How can a small protein grip a surface that is greasy in one stretch and polar in the next? The target, a holin from Caudoviricetes, poses this problem: its site combines helices rich in leucine, valine and phenylalanine with charged side chains and exposed backbone. A partner must cover the hydrocarbon while compensating any polar group it takes away from water.

The target sequence: MIKLEFLKAVLEWINTPWKLVGFVLATLILGGAYTVYEYRDSFIQSYISRGTVSMDTTKIPEAVSFLKERDEVNAVYVWSVDLEANRRWLVHSTSKAPEVTSYQLFTDSVQQVQIIVKLLDAQIACSNITDDNIVLNIYKQSGNYMCAVAVPPYMGKFLGIIVVTLNEEPTETVKRELMSRLKLSSATLTKTQ

The starting design, a two-helix minibinder of 63 residues: SEAIEFFLELVEIARDIALKMLEKFEEKKKKGEESEKDKKEKKLVIELIFILSQIQFYLIQLQ

A model of the two together, with the target as the first chain:
Amino acid sequence: MIKLEFLKAVLEWINTPWKLVGFVLATLILGGAYTVYEYRDSFIQSYISRGTVSMDTTKIPEAVSFLKERDEVNAVYVWSVDLEANRRWLVHSTSKAPEVTSYQLFTDSVQQVQIIVKLLDAQIACSNITDDNIVLNIYKQSGNYMCAVAVPPYMGKFLGIIVVTLNEEPTETVKRELMSRLKLSSATLTKTQ
Amino acid sequence: SEAIEFFLELVEIARDIALKMLEKFEEKKKKGEESEKDKKEKKLVIELIFILSQIQFYLIQLQ
């Protein structure tokens, strides 16, 4: 990855959403056309040679039981995700489930947007729950702190989210153990066809 | 491959700028100074983050 210090300085000039829209459109036009031309054969090969990855919901009880072995874990929530549709569906909850189970993935909550971006980039995210948001309020019923993992637990796919809630931010040792358990649980739900 | 990497860098920079804009909106909201214009612009920035995240996902899959 090349970092262009001068390019960053010019892009800091982008201080309004309208300038950002213009930059995004320019990026899409220039990069999109070039990428479509270059990748057309690669796309065909990828489709033919790749296996399909899906989330195995039959393994949810196993993953939930594993996560709940820790006393610090109050509740476990499992979401099915469709990034293209900007939607999520609550497929499992160990606490009281809301009547409505389908929500937007990216919402008007800055905290929720930051959590989703972190899941996309690093596959795991932990945070105190501070925003008032319909999805975050579901978690707040069972705790003030959350940790989440993307399903699968690696880059390139985003099929689901496993969320655990805690009363408060745990010690670093407990947090590290919980993150490890979350990654293993996500792997358990990952099915390669 | 070099074109895809350059495109990913531009997408990443755009998303970083968008996330910084969101932080500024959040600071305004905490101060109780969030206007209706600020809410509209925040929604636009969130939609841009969504679009950029999808593009990033497609590009990673091509590599």

All structures and outcomes here are computed, and none has been confirmed by experiment. Each variant is built on and compared with the baseline, the best design up to that point.

## Variant 1: I17P

In the binder's first helix, I17 rests against target L11, I14 and L20. Should I17P be avoided?

Prediction: Yes, binding drops, and the starting design remains the baseline. Proline keeps target L11 and I14 but loses L20. It also lacks the backbone NH that a helix uses for hydrogen bonding, so local strain probably adds to the cost.

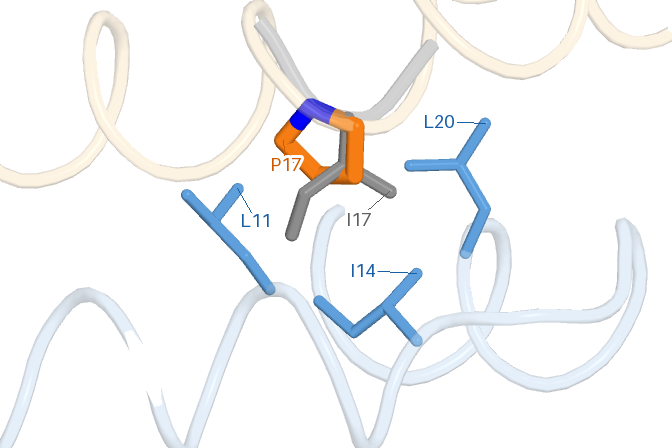
I17P beside target L11, I14 and L20, with the old side chain gray, the new one orange and target residues blue. Dashes in these pictures mark polar contacts in a single prediction; a bond that most other predictions lack is treated as absent in the text.

## Variant 2: F50Y

F50, in the binder's second helix, lies against target L83, N86 and F106. Does F50Y do anything to binding at all?

Prediction: Yes, it strengthens it, and F50Y enters the baseline. Tyrosine keeps those neighbors and hydrogen-bonds to the target backbone at L83, E84 and N86, while binder Q54 gives up its bonds to that stretch. The likely advantage is a hydroxyl held against polar backbone by a ring that already fits.

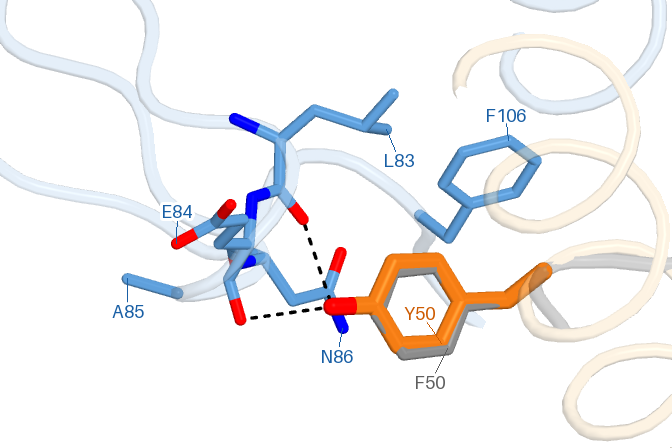
F50Y with target L83, E84, A85, N86 and F106.

## Variant 3: L22Q

L22, in the binder's first helix, touches target V110 and V113. Does L22Q leave the target bound more firmly than the baseline does?

Prediction: Yes, more firmly, so L22Q is carried forward. Glutamine still meets both valines and adds a hydrogen bond to the backbone of target T107; nearby, binder E23 bonds to target Q114. This spot seems to suit a hydrocarbon stem with a polar tip.

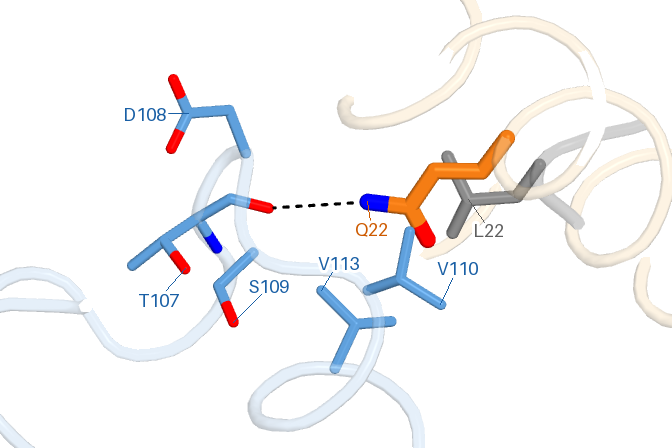
L22Q with target T107, D108, S109, V110 and V113.

## Variant 4: S53T

The small S53 of the binder's second helix sits against target F106. Should S53T be avoided?

Prediction: Yes, binding drops sharply, and serine stays. Threonine retains target F106 and also reaches L120, so the contacts alone do not explain the loss. Its branch next to the backbone may crowd a tight space or sit poorly in the helix.

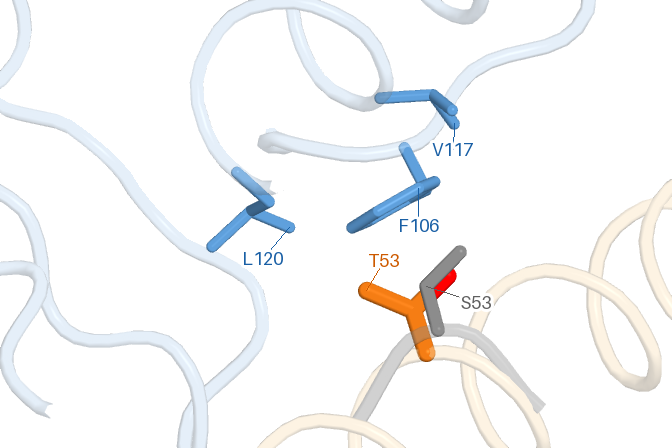
S53T with target F106, V117 and L120.

## Variant 5: I49F

One helical turn earlier, binder I49 nestles against target F106 and V113. Does I49F do anything to binding at all?

Prediction: Yes, it weakens it greatly, and the baseline stands. The modelled arrangement is too uncertain for new contacts to be read. A rigid ring may simply be too large for the space that isoleucine fills.

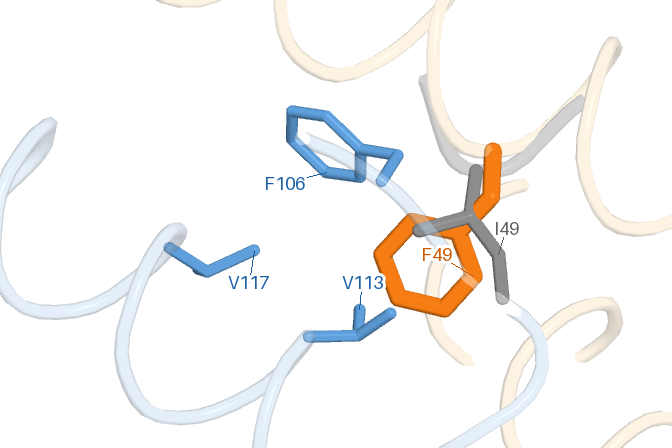
I49F with target F106, V113 and V117.

## Variant 6: Q61N

Near the end of the binder's second helix, Q61 touches target G156 and hydrogen-bonds to its backbone. With Q61N, is the target held more firmly than before?

Prediction: No, about as firmly, and glutamine is kept. The shorter asparagine still touches target G156 but loses the hydrogen bond, which suggests that this bond contributes little.

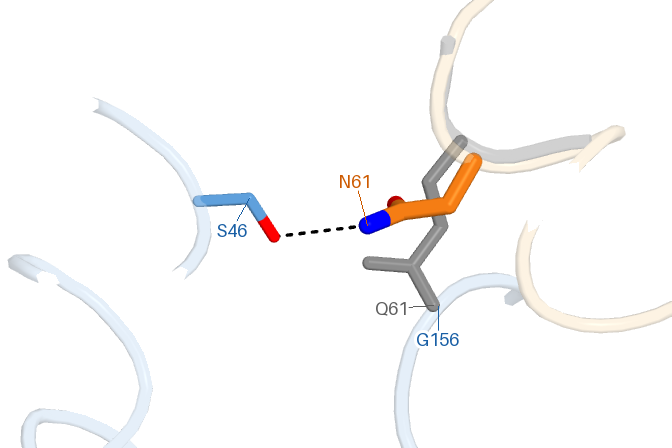
Q61N with target S46 and G156.

## Variant 7: A3Y and F7I

Early in the binder's first helix, A3 meets target Y34, and F7 spreads over target T27, L28, G31 and G32. Should the pairing of A3Y and F7I be avoided?

Prediction: Not necessarily; it is roughly neutral, and neither mutation is adopted. Isoleucine keeps only target G31, while tyrosine covers G31 and Y34 and bonds to the backbone of target L30. A gain may offset a loss, but the two effects cannot be separated.

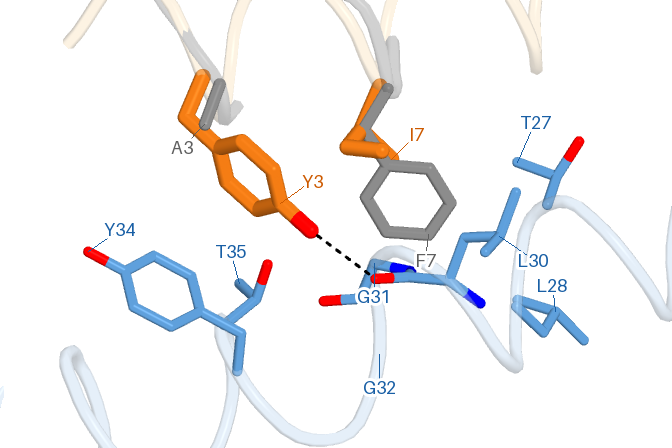
A3Y and F7I with target T27, L28, L30, G31, G32, Y34 and T35.

## Variant 8: E41D

E41, in the binder's second helix, leans on target P17. Does E41D do anything to binding at all?

Prediction: Not really, and the baseline is unchanged. Aspartate carries the same charge and still reaches target P17, so the extra length of glutamate appears dispensable.

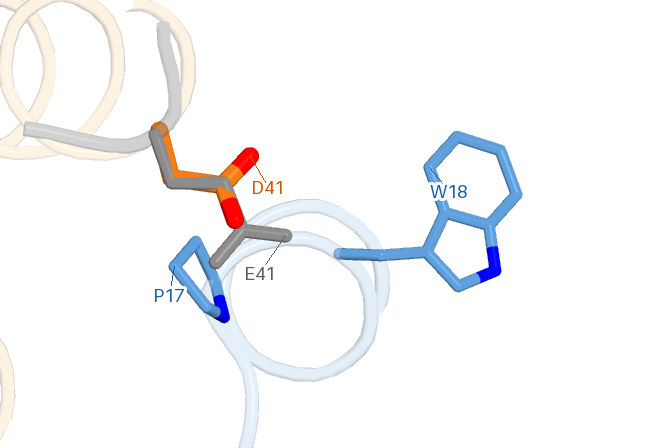
E41D with target P17 and W18.

## Variant 9: L10I

L10, in the binder's first helix, contacts target F23 and T27. Does L10I give a firmer hold on the target than the baseline has?

Prediction: No, the hold is much the same, and leucine remains. Isoleucine meets the same partners with the same hydrophobic bulk, and this patch apparently accepts either shape.

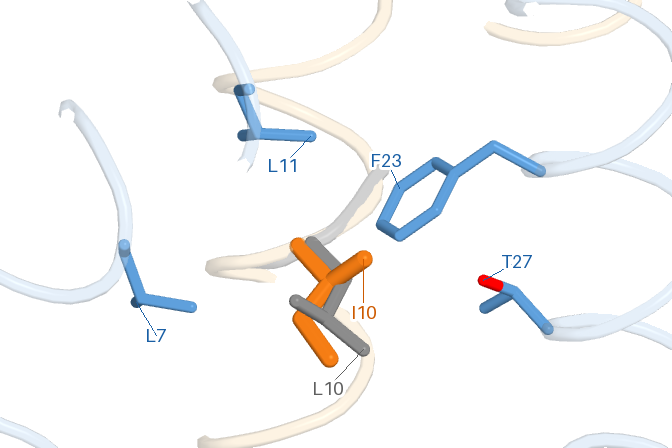
L10I with target L7, L11, F23 and T27.

## Variant 10: A18G

A18, in the binder's first helix, only grazes target L20. Should A18G be avoided?

Prediction: Yes, binding falls steeply, and alanine is retained. Glycine grazes target L20 too, though binder I49 loses touch with target V113. Alanine favors a helix whereas glycine loosens it, so the damage probably arises within the binder's own fold.

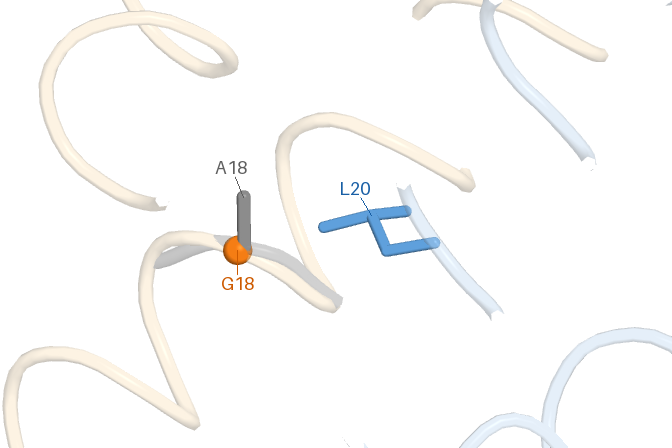
A18G with target L20.

## Variant 11: Q54K

In the current baseline, Q54 of the binder's second helix rests on target L83. Does Q54K do anything to binding at all?

Prediction: Yes, it strengthens it, and Q54K joins the baseline. Lysine keeps target L83 and forms a salt bridge with target E84. Its long stem and positive tip plausibly match a leucine and an acid lying side by side.

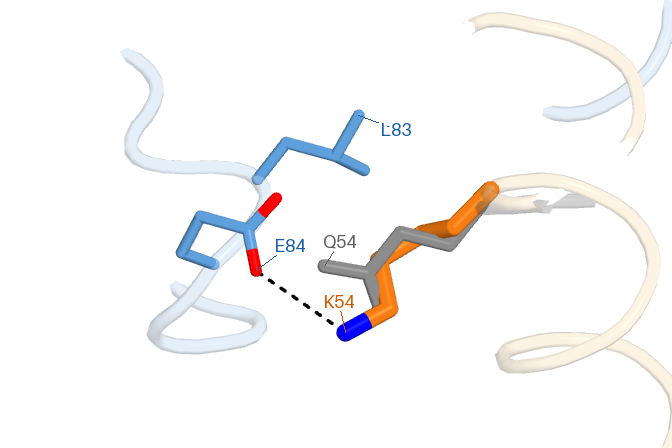
Q54K with target L83 and E84.

## Variant 12: K42F and L52F

In the binder's second helix, K42 just brushes target D108, and L52 sits against target V24. Do K42F and L52F together leave the target more firmly bound?

Prediction: No, far less firmly, and both are discarded. Binder F42 now lies against target D108, and binder F52 meets target L20 as well as V24. Replacing a positive charge with a ring beside an acid could be costly, as could crowding the target helix, but neither mutation can be blamed individually.

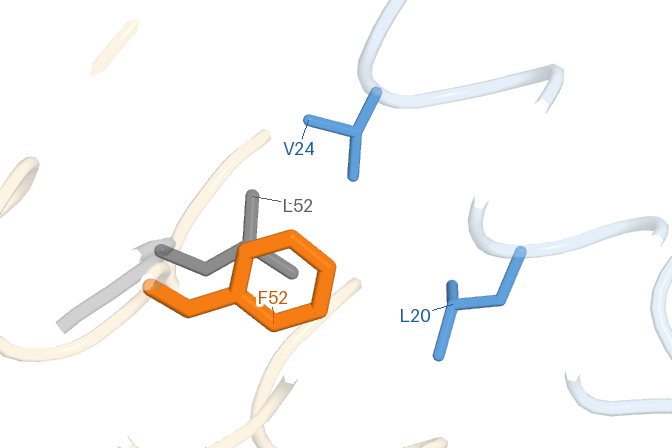
L52F with target L20 and V24.

## Variant 13: Y58F

Y58, in the binder's second helix, touches target E84 and hydrogen-bonds to it. Should Y58F be avoided?

Prediction: Yes, binding declines, so tyrosine stays. Without the hydroxyl, the ring loses target E84 and contacts target F43 instead. That hydrophobic contact seems a poor exchange for the hydrogen bond.

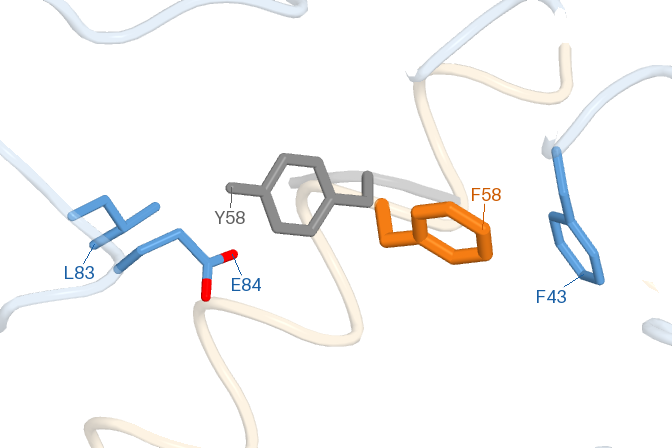
Y58F with target F43, L83 and E84.

## Variant 14: Y50H

Binder Y50 now bonds to the target backbone at L83 and E84 and lies against target N86 and F106. Does Y50H do anything to binding at all?

Prediction: Yes, it weakens it, and the baseline keeps tyrosine. Histidine preserves the ring contacts and the bond to target L83 but loses the bond to E84; farther away, binder F7 also sheds contacts. Since tyrosine outperforms phenylalanine too, this position probably rewards both reach and a polar tip.

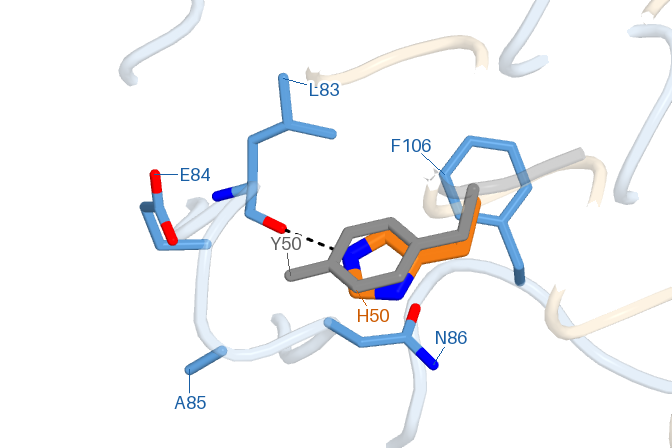
Y50H with target L83, E84, A85, N86 and F106.

## Variant 15: F57V and Q61D

In the binder's second helix, F57 touches target L83, L120, G156, K157 and F158, while Q61 touches target G156. With F57V and Q61D, is the target bound more firmly than by the baseline?

Prediction: Yes, more firmly, and both are carried forward. Valine gives up target L120 and F158. Aspartate forms salt bridges with target R50 and K157, and its backbone hydrogen-bonds to R50; binder Q56 also bonds to target D121. The similarly sized asparagine makes little difference at position 61, so charge is a plausible explanation, although neither mutation is tested alone.

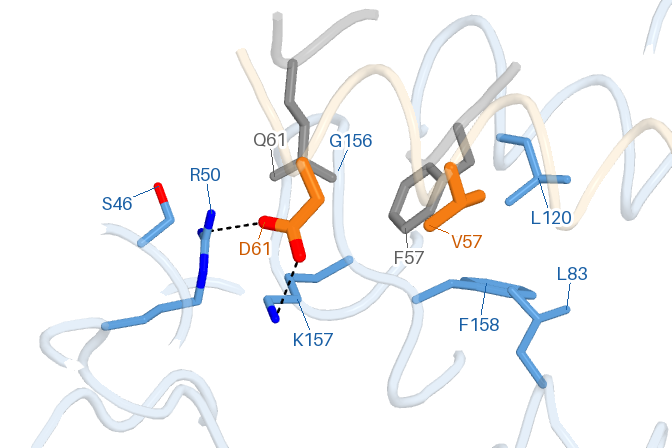
F57V and Q61D with target S46, R50, L83, L120, G156, K157 and F158.

## The resulting design

The best design overall carries L22Q, F50Y, Q54K, F57V and Q61D. It is predicted to bind far better than the starting design, and its interface is modelled with confidence.

Its sequence: SEAIEFFLELVEIARDIALKMQEKFEEKKKKGEESEKDKKEKKLVIELIYILSKIQVYLIDLQ

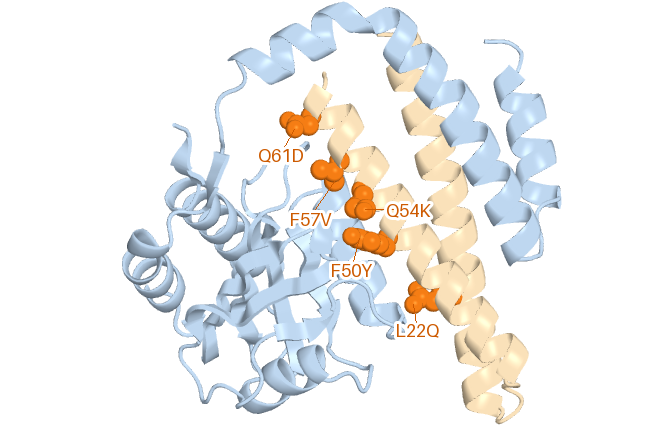
The whole final complex, with the target pale blue, the binder pale orange and side chains that differ from the start shown as orange spheres.

## What this target wants

The predictions favor a hydrophobic core of moderate bulk. Binder I17 covers target L11 and L20, and binder I49 fits against target F106 and V113, with the small S53 alongside. Binder F7, M21, L48 and L52 extend the cover along the target's greasy helix.

Around that core, they favor side chains that combine packing with a well-placed polar tip: binder Q22 for the backbone of target T107, Y50 for the backbone of target L83 and E84, and Y58 for the E84 side chain. Complementary charge also appears useful. Lysine suits binder position 54 beside target E84, although the final model shows contact without the salt bridge. Aspartate at binder position 61, introduced together with V57, pairs with target R50 and K157.

Conservative swaps at binder positions 10 and 41 make little predicted difference. The predictions argue against proline at 17, glycine at 18, phenylalanine at 49, threonine at 53, paired phenylalanines at 42 and 52, and giving up the tyrosine hydroxyl at 50 or 58.